A proline, in a loop just past the end of a helix, marks the site studied here on a YggL family protein from an unclassified Caballeronia. The binder is an antibody Fv. All structures and outcomes below are computed predictions, and none comes from an assay.

Target sequence: MAKNYNRRQRKKLHLGEFQELVFRARAQLVQALDAEQIDILIDTFLEECVEANGMLVCGGINEDGLAFCVQSERLRGSATDSQREIMRQWLEGRPEFIDIEISALMDGWYGYPDD

Starting design: VH: QVQLQESGPGLVAPSQSLSITCTVSGFSLTSERVNWVRQPPGKGLEWLGMIWGSGTTDYNSALKSRLSISKDNSKSQVFLKMNSLHTDDTARYYCARGYNRRMDYWGQGTTVTVSS VL: DIVLTQSPASLSASVGETVTITCRASGNINILVAWYQQKQGKSPQLLVYYATRLADGVPSRFSGSGSGTQYSLKINSLQPDDFGSYYCQHSYKPYTFGGGTKLEIK

The predicted pose of the binder on its target:
């Protein structure tokens, strides 16, 4: 049964037009990288993919792969399907990554507990 | 079910332009990419290019000056345009969904003959 | 651009035989290779991706292998349904197909 909240309630509860959407990105490395290579790859990823396209990320890149939760850089903003495709395109454009997985948009406040 | 279907002109004169439409279903063009591949009669496959969910395009280097790939996300259609046709452009033209560095679903293809 | 050279261009074999098709890249493609089967008059179908992984529904008598610049598709115990053309394809940018291998019944 859906509740009918007023605008003030929806804003405080992050519902309706105040929903904030996020997505997850994962990939594996074709081969392990050393720490210097990973640092360079992280910096390139942050500059070219994340910062250039209005994203914020939480996660990392290590010798085995990449895993991030991705959100909009705008306060109260949602990640978009366009940003999901930009992330996928960037990862597939790099020879280092395979098994690229970009999740559907999900609620950043009410999403799955172990996401 | 993921499906792709090509629709083209059949016969086109040399020096004219080719336009082929790929109509897709079972996935969104905003999230998945589409490749174009052609096959001349009795010959092998040739990758022509692709359009990403973002609308960015990549092209076969040898054909880039003559190719344009575009799409209409709301109609679930991808368009291939090729200018300045030669008889060597006679081929079966396929569209295929790209996923994680592979083409996992293909249309049946449409034959285009370039002849005077 | 990286060029793929397939060999042999054609191959005749009997049902029950084992065949191997090779794909040589002009530069390192880091296992970013897929194999496609095309039966006469049909669209291509994905068999193998990332050099070694079978696509869904592909029988285990198909196997892919290789690294660096050398890749192979092996078909054990050929079945009547396996005859057709085979193509390798790399995704190391821009995408390119090999010239193909036609597998015919002896």
């Amino acid at each position: 049964m859906a509740k009918n909240y007023n605008r003030r309630q929806r804003k405080k509860l992050h519902l309706g037009e105040f929903q904030e959407l996020v997505f997850r990105a994962r990939a594996q490395l074709v081969q392990a990288l050393d720490a210097e290579q990973i640092d360079i790859l992280i910096d390139t990823f942050l500059e070219e993919c994340v910062e250039a396209n209005g994203m914020l990320v939480c996660g990392g890149i290590n010798e085995d792969g990449l895993a991030f939760c991705v959100q909009s850089e705008r306060l109260r903003g949602s990640a978009t399907d366009s940003q999901r495709e930009i992330m996928r395109q960037w990862l597939e454009g790099r020879p280092e990554f395979i098994d690229i997985e970009i999740s559907a948009l999900m609620d950043g406040w009410y999403g799955y507990p172990d996401d | 079910q993921v499906q792709l279907q090509e629709s083209g002109p059949g016969l086109v004169a040399p020096s004219q332009s080719l336009s082929i439409t790929c109509t897709v279903s079972g996935f969104s063009l905003t999230s998945e990419r589409v490749n174009w591949v052609r096959q001349p009669p009795g010959k092998g496959l040739e990758w022509l290019g692709m359009i990403w969910g973002s609308g960015t395009t990549d092209y076969n280097s040898a054909l880039k000056s003559r190719l344009s790939i575009s799409k209409d996300n709301s109609k679930s259609q991808v368009f291939l345009k090729m200018n300045s046709l030669h008889t060597d452009d006679t081929a079966r033209y396929y569209c295929a969904r790209g996923y994680n560095r592979r083409m996992d679903y293909w249309g049946q293809g449409t034959t285009v003959t370039v002849s005077s | 651009d990286i060029v793929l050279t397939q060999s042999p261009a054609s191959l005749s074999a009997s049902v029950g035989e084992t065949v191997t098709i090779t794909c040589r890249a002009s530069g390192n493609i880091n296992i970013l290779v897929a194999w496609y089967q095309q039966k006469q008059g049909k669209s291509p179908q994905l068999l193998v991706y990332y050099a070694t992984r079978l696509a869904d529904g592909v029988p285990s008598r198909f196997s892919g292998s290789g690294s660096g610049t050398q890749y192979s598709l092996k078909i054990n115990s050929l079945q009547p349904d396996d005859f057709g053309s085979y193509y390798c394809q790399h995704s190391y940018k821009p995408y390119t197909f090999g010239g193909g291998t036609k597998l015919e019944i002896k």

Heavy and light chain residues carry the prefixes H: and L:, target residues carry none, and numbering is sequential along each chain. Each round alters the parent, meaning the best design so far, and is judged against it.

## Round 1: CDR-H2 and CDR-L3

The replacements are H:Ser54 to Pro, L:Tyr92 to Ser and L:Lys93 to Gln. The serine hydrogen-bonds to Gln89 on the helix, the tyrosine rests against the loop's Pro95, and the lysine grazes Gly93.

The prediction is that these changes greatly weaken binding, so the parent stays. No reliable complex emerges. Losing the serine's hydroxyl or the tyrosine's ring could matter, but the effects cannot be separated.

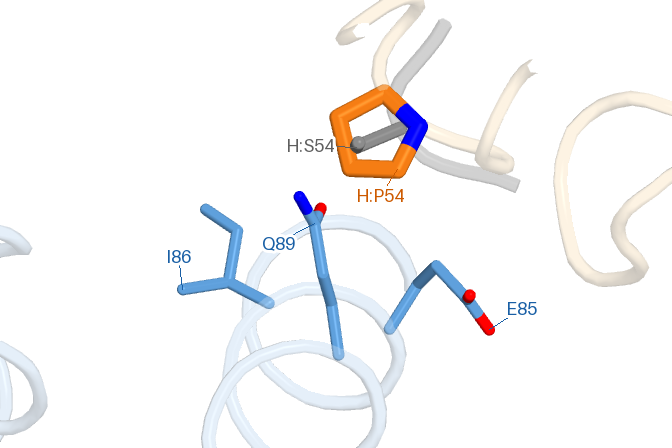
H:Ser54 to Pro near Glu85, Ile86 and Gln89, with the old side chain gray, the new one orange and target residues blue. In every panel, a dashed line is a polar contact in that particular model; the discussion ignores those that don't recur across predictions.

## Round 2: CDR-H1 and CDR-L2

Here H:Ser31 to Trp joins L:Tyr50 to Thr. The serine's backbone hydrogen-bonds to Arg88, while the tyrosine covers Ile98 and Asp99 and bonds to the latter's backbone.

The variant shows sharply reduced binding in the model and is dropped. Its placement is uncertain. Tryptophan may crowd the helix, or threonine may fall short of the loop.

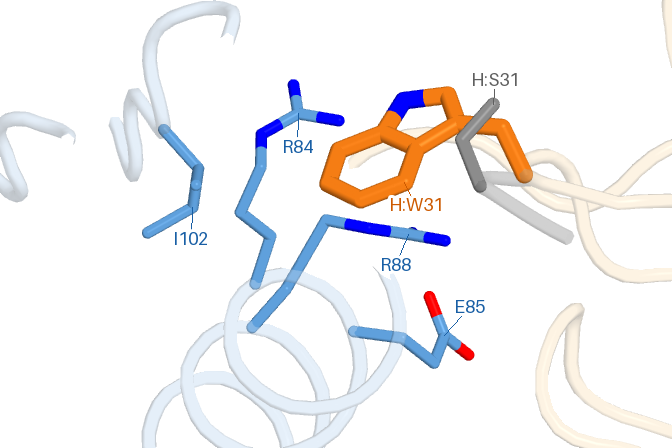
H:Ser31 to Trp beside Glu85 and Arg88.

## Round 3: CDR-H2 and CDR-H3

This round combines H:Ser54 to Thr, H:Thr56 to Asn and H:Asn100 to Gln. H:Ser54 bonds to Gln89, which H:Thr56 only brushes. H:Asn100 lies against Asp99 and Ile100, hydrogen-bonding to the Ile100 backbone.

Placed in the parent, these replacements shift predicted binding favorably, and all are carried forward. H:Thr54 keeps the bond to Gln89 and now nestles against Glu85, Ile86 and Gln89. H:Asn56 adds packing and a hydrogen bond at Gln89, while H:Gln100 preserves the asparagine's contacts. A closer fit to the helix is the likely explanation, though no single replacement can take the credit.

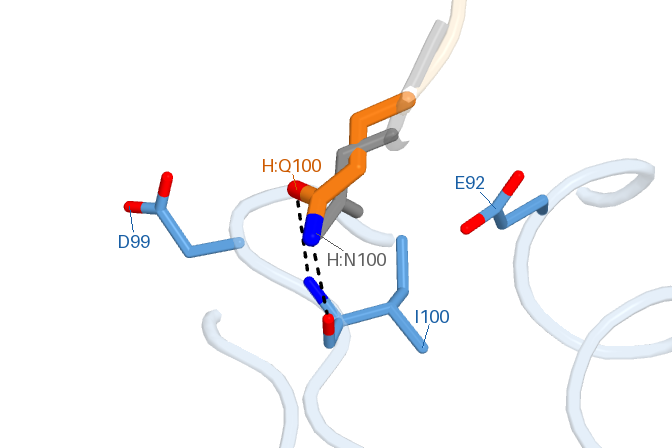
H:Asn100 to Gln with Glu92, Asp99 and Ile100.

## Round 4: CDR-H2 and CDR-L1

Next come H:Trp52 to Tyr, L:Asn30 to Leu and L:Leu32 to Met. The tryptophan lies across Gln89 and Glu92, the asparagine skims Val30, Gln31 and Pro95, and the leucine contacts Pro95.

The variant's affinity is estimated to be far below the parent's, and it is set aside. No dependable pose is found. Tyrosine may cover the helix less well than the broad indole, although the light chain changes could also be responsible.

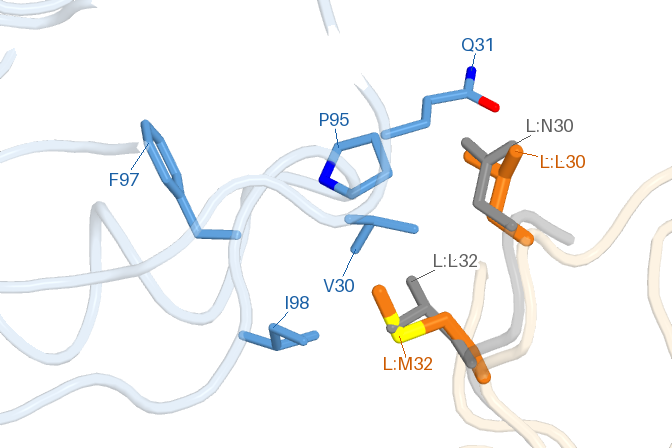
L:Leu32 to Met and L:Asn30 to Leu near Val30, Pro95 and Ile98.

## Round 5: CDR-H2, CDR-L2 and CDR-L3

The replacements are H:Thr54 to Glu, L:Tyr50 to Trp and L:Lys93 to Arg. The threonine sits against Glu85, Ile86 and Gln89, the tyrosine now leans on Ile98, and the lysine just reaches Gly93.

This set is expected to weaken binding severely, leaving the parent in place. The model cannot position the variant with confidence. Repulsion between the new glutamate and Glu85 is one plausible cause, and tryptophan's bulk is another.

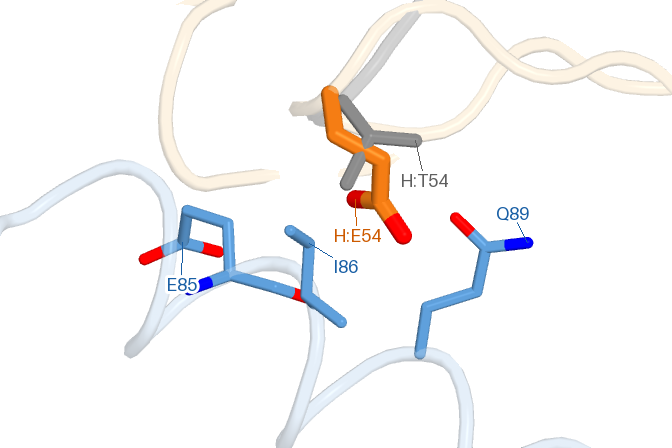
H:Thr54 to Glu near Glu85, Ile86 and Gln89, with the variant laid onto the parent's pose.

## Round 6: CDR-H1 and CDR-L3

H:Arg33 to Tyr is paired with L:Tyr92 to Trp. The arginine forms a salt bridge with Glu92, and the tyrosine touches Pro95.

The variant shows essentially unchanged binding in the model and is not adopted. H:Tyr33 packs against Glu92 and hydrogen-bonds to it, as the backbone of H:Gln100 now also bonds to that residue. L:Trp92 maintains the contact with Pro95. These look like even trades, suggesting that neutral partners can serve Glu92.

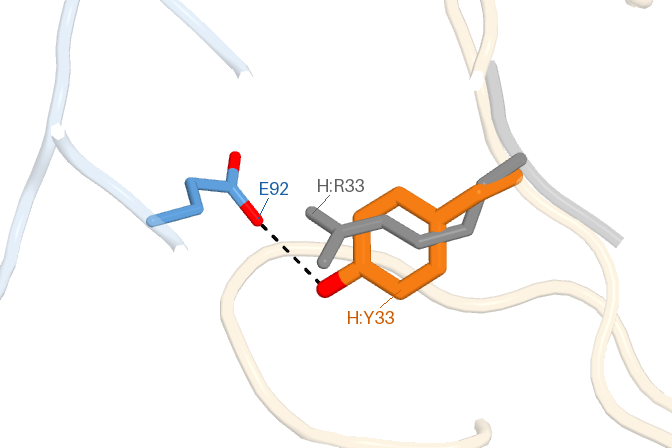
H:Arg33 to Tyr beside Glu92.

## Round 7: CDR-H3, CDR-L1 and CDR-L3

This round makes H:Arg101 to Val, L:Asn30 to Pro and L:Tyr92 to Glu. The arginine lies along Glu92 and hydrogen-bonds to the backbone of Glu92 and Arg94. The asparagine lightly touches Val30, Gln31 and Pro95, and the tyrosine rests on Pro95.

In the parent, these changes shift predicted binding very unfavorably, and none is kept. No trustworthy pose results. Valine cannot donate side-chain hydrogen bonds, and glutamate is a poor partner for a nonpolar proline ring, so several causes are possible.

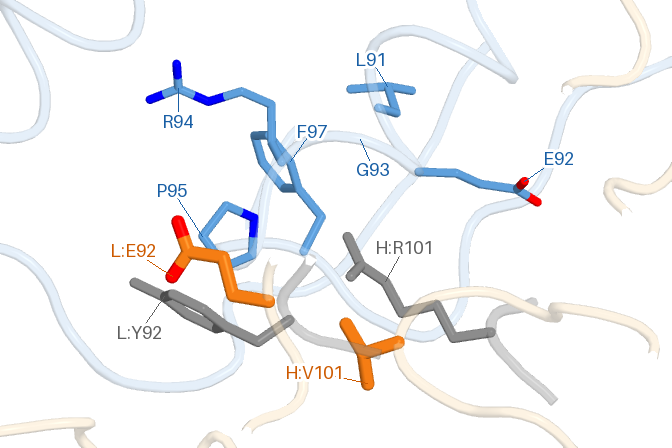
H:Arg101 to Val and L:Tyr92 to Glu near Glu92, Arg94 and Pro95.

## Round 8: CDR-L1

L:Asn30 to Leu returns, now with L:Leu32 to Phe. The asparagine has only glancing contact with Val30, Gln31 and Pro95, while the leucine presses on Pro95.

Affinity is estimated to be higher than the parent's, and this variant becomes the parent. L:Leu30 settles on Pro95, and L:Phe32 spans Val30, Pro95 and Ile98. L:Ile31 also reaches Ile98, and H:Gln100 gains a bond to the Asp99 backbone. The pair probably buries this hydrophobic patch more completely. The result also suggests that L:Leu30 alone does not account for round 4.

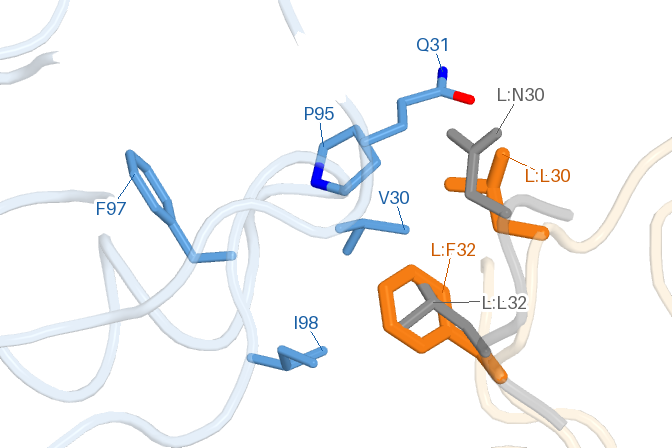
L:Leu32 to Phe and L:Asn30 to Leu with Val30, Pro95 and Ile98.

## Round 9: CDR-H1

The sole replacement is H:Arg33 to Thr, at the residue that forms the salt bridge with Glu92.

The prediction is that it strengthens binding, so it is carried forward. H:Thr33 makes no lasting target contact, and the contacts therefore do not explain the gain. Perhaps the bridge does not repay the cost of immobilizing a long, charged side chain and stripping away its water.

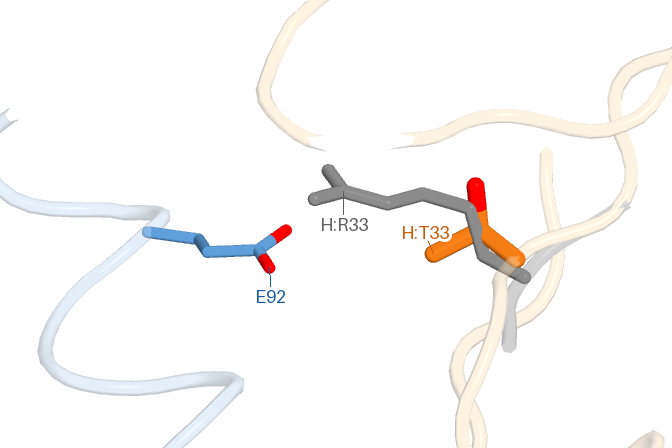
H:Arg33 to Thr near Glu92.

## Round 10: CDR-H1 and CDR-H3

H:Glu32 to Ser accompanies H:Arg101 to Lys. The glutamate has no consistent target contact, whereas the arginine bonds to the backbone of Glu92 and Arg94.

The variant shows reduced binding in the model, and the parent stands. H:Ser32 stays clear of the target, and H:Lys101 keeps the bond to Glu92 but loses Arg94. Arginine's broad guanidinium group may bridge backbone carbonyls better than lysine's amine, though the serine could contribute.

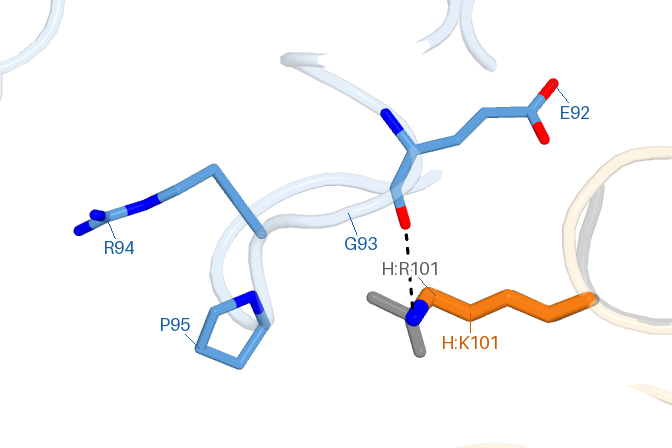
H:Arg101 to Lys with Glu92, Gly93, Arg94 and Pro95.

## Round 11: CDR-H1

H:Thr30 to Gly removes a side chain from a position that only grazes Glu85.

In the parent, it leaves predicted binding about where it was and is not retained. Glycine makes the same faint contact, so this side chain probably contributes little.

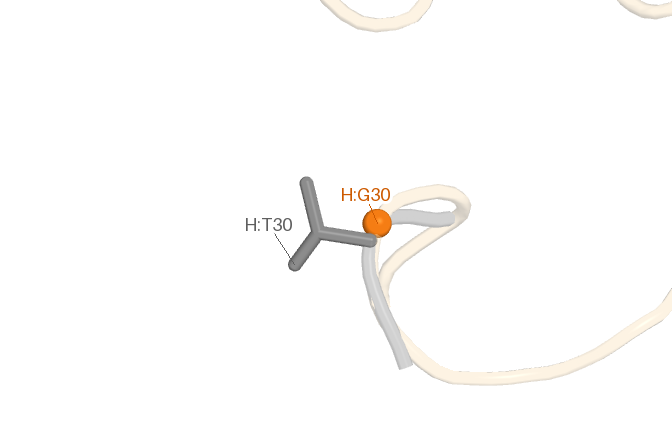
H:Thr30 to Gly, with no target residue close enough to draw.

## Round 12: CDR-H2

H:Thr54 to Tyr alters the residue that fits against Glu85 and Ile86 and hydrogen-bonds to Gln89.

The estimated affinity is far lower than the parent's, and threonine stays. Tyrosine packs and hydrogen-bonds at Ile86 and Gln89 but gives up Glu85. H:Asn56 loses its hold on Gln89, and H:Gln100 trades packing on Asp99 for Glu92. The large ring appears to make its own contacts at its neighbors' expense.

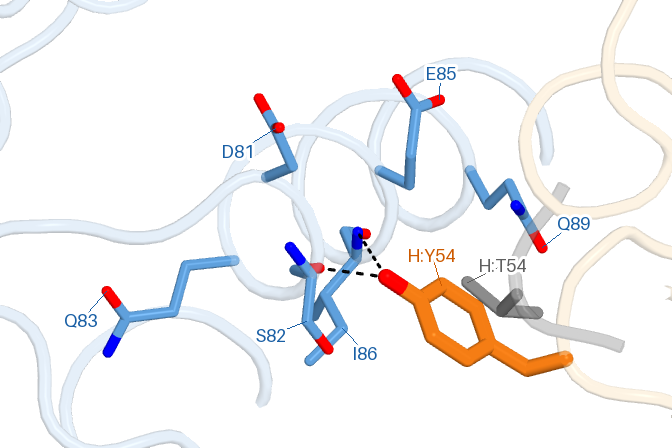
H:Thr54 to Tyr near Glu85, Ile86 and Gln89.

## Round 13: CDR-H3 and CDR-L3

H:Arg101 to Lys is now paired with L:Lys93 to Tyr. The arginine bonds to the Glu92 and Arg94 backbone, and the lysine has no persistent contact in this parent.

The pair is expected to weaken binding and is discarded. H:Lys101 reproduces the arginine's bonds this time, and L:Tyr93 finds no stable partner. The contacts leave the decline unexplained.

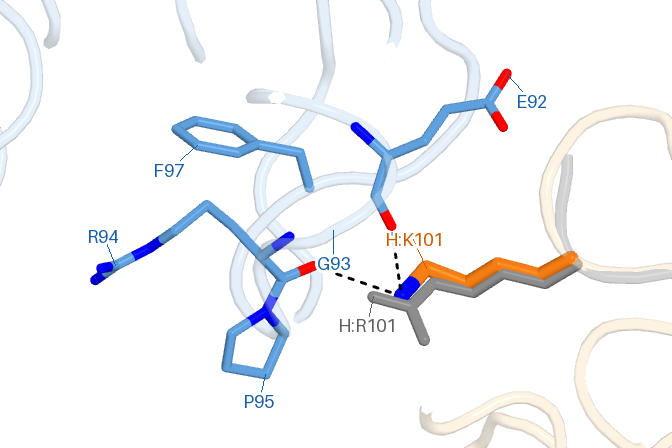
H:Arg101 to Lys with Glu92, Arg94 and Phe97.

## Round 14: CDR-H1 and CDR-L3

The replacements are H:Glu32 to Ser and L:Lys93 to Tyr. Neither original residue steadily touches the target.

Modelled binding is reduced, so the parent remains. H:Ser32 still has no partner, while L:Tyr93 lies on Gly93 and bonds to the backbone of Gly93 and Arg94. Added contacts evidently do not guarantee a better prediction.

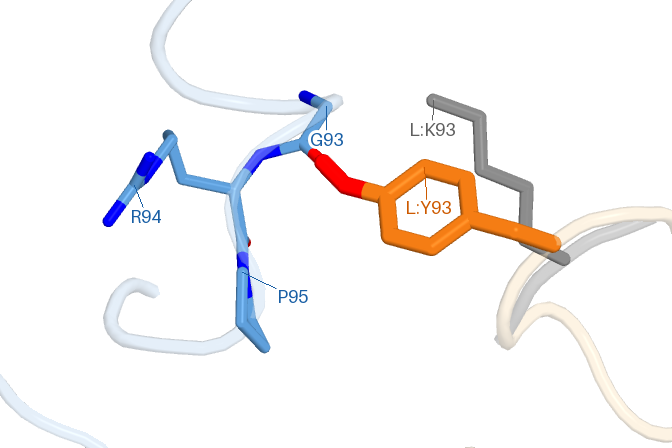
L:Lys93 to Tyr beside Gly93, Arg94 and Pro95.

## Round 15: CDR-H1, CDR-L2 and CDR-L3

L:Thr52 to Ser joins H:Glu32 to Ser and L:Lys93 to Tyr. None of these positions has a lasting target contact in the parent.

Together they shift predicted binding unfavorably and are dropped. The new side chains make no steady contacts either, so any cause is probably indirect.

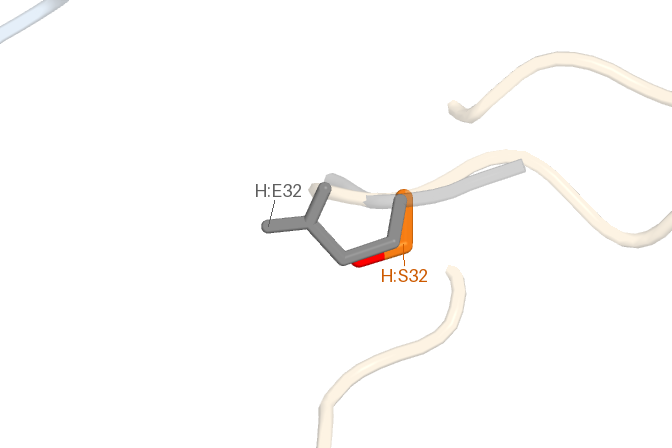
H:Glu32 to Ser, with no target residue near enough to show.

## Round 16: CDR-H1 and CDR-L2

This round makes only H:Glu32 to Ser and L:Thr52 to Ser, both at positions without regular target contact.

Affinity is estimated to be close to the parent's, and the parent is kept. Neither serine engages the target. Comparison with round 15 points to L:Tyr93 as the liability there. If H:Ser32 is neutral on its own, H:Lys101 also becomes the likelier cause in round 10.

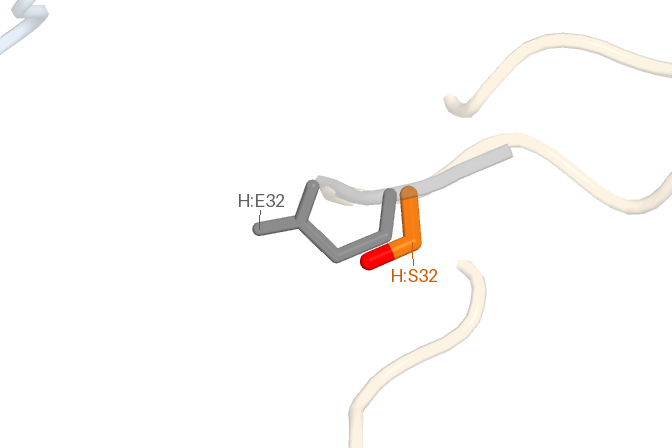
H:Glu32 to Ser, with no target residue within drawing range.

## What the target wants

The best design comes from round 9 and carries H:Thr33, H:Thr54, H:Asn56, H:Gln100, L:Leu30 and L:Phe32. Its interface is modelled with confidence, and its predicted binding is far better than that of the starting design.

Final design: VH: QVQLQESGPGLVAPSQSLSITCTVSGFSLTSETVNWVRQPPGKGLEWLGMIWGTGNTDYNSALKSRLSISKDNSKSQVFLKMNSLHTDDTARYYCARGYQRRMDYWGQGTTVTVSS VL: DIVLTQSPASLSASVGETVTITCRASGNILIFVAWYQQKQGKSPQLLVYYATRLADGVPSRFSGSGSGTQYSLKINSLQPDDFGSYYCQHSYKPYTFGGGTKLEIK

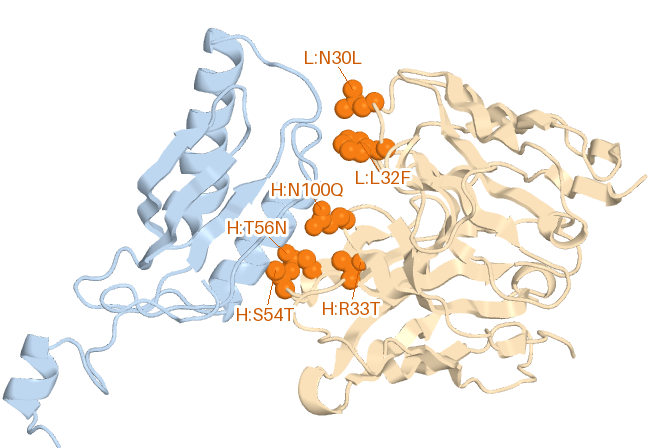
The whole final complex, with the target pale blue, the binder pale orange and side chains that differ from the start as orange spheres.

On the helix, the predictions favor compact polar residues around Gln89, supplied by H:Thr54 and H:Asn56, beside the broad ring of H:Trp52. Over Val30, Pro95 and Ile98, they favor hydrophobic and aromatic cover from L:Leu30, L:Ile31, L:Phe32 and L:Tyr50. The target's backbone suits long hydrogen-bond donors, with H:Arg101 at Glu92 and Arg94, and H:Gln100 at Asp99 and Ile100. L:Arg53 retains a salt bridge to Asp99, though its value is untested.

The predictions argue against a bulky ring at H:54 and tyrosine at L:93, and they prefer threonine to arginine at H:33 despite the lost salt bridge. Replacing H:Trp52, H:Arg101 or L:Tyr50 also looks risky, although each is changed only alongside other residues.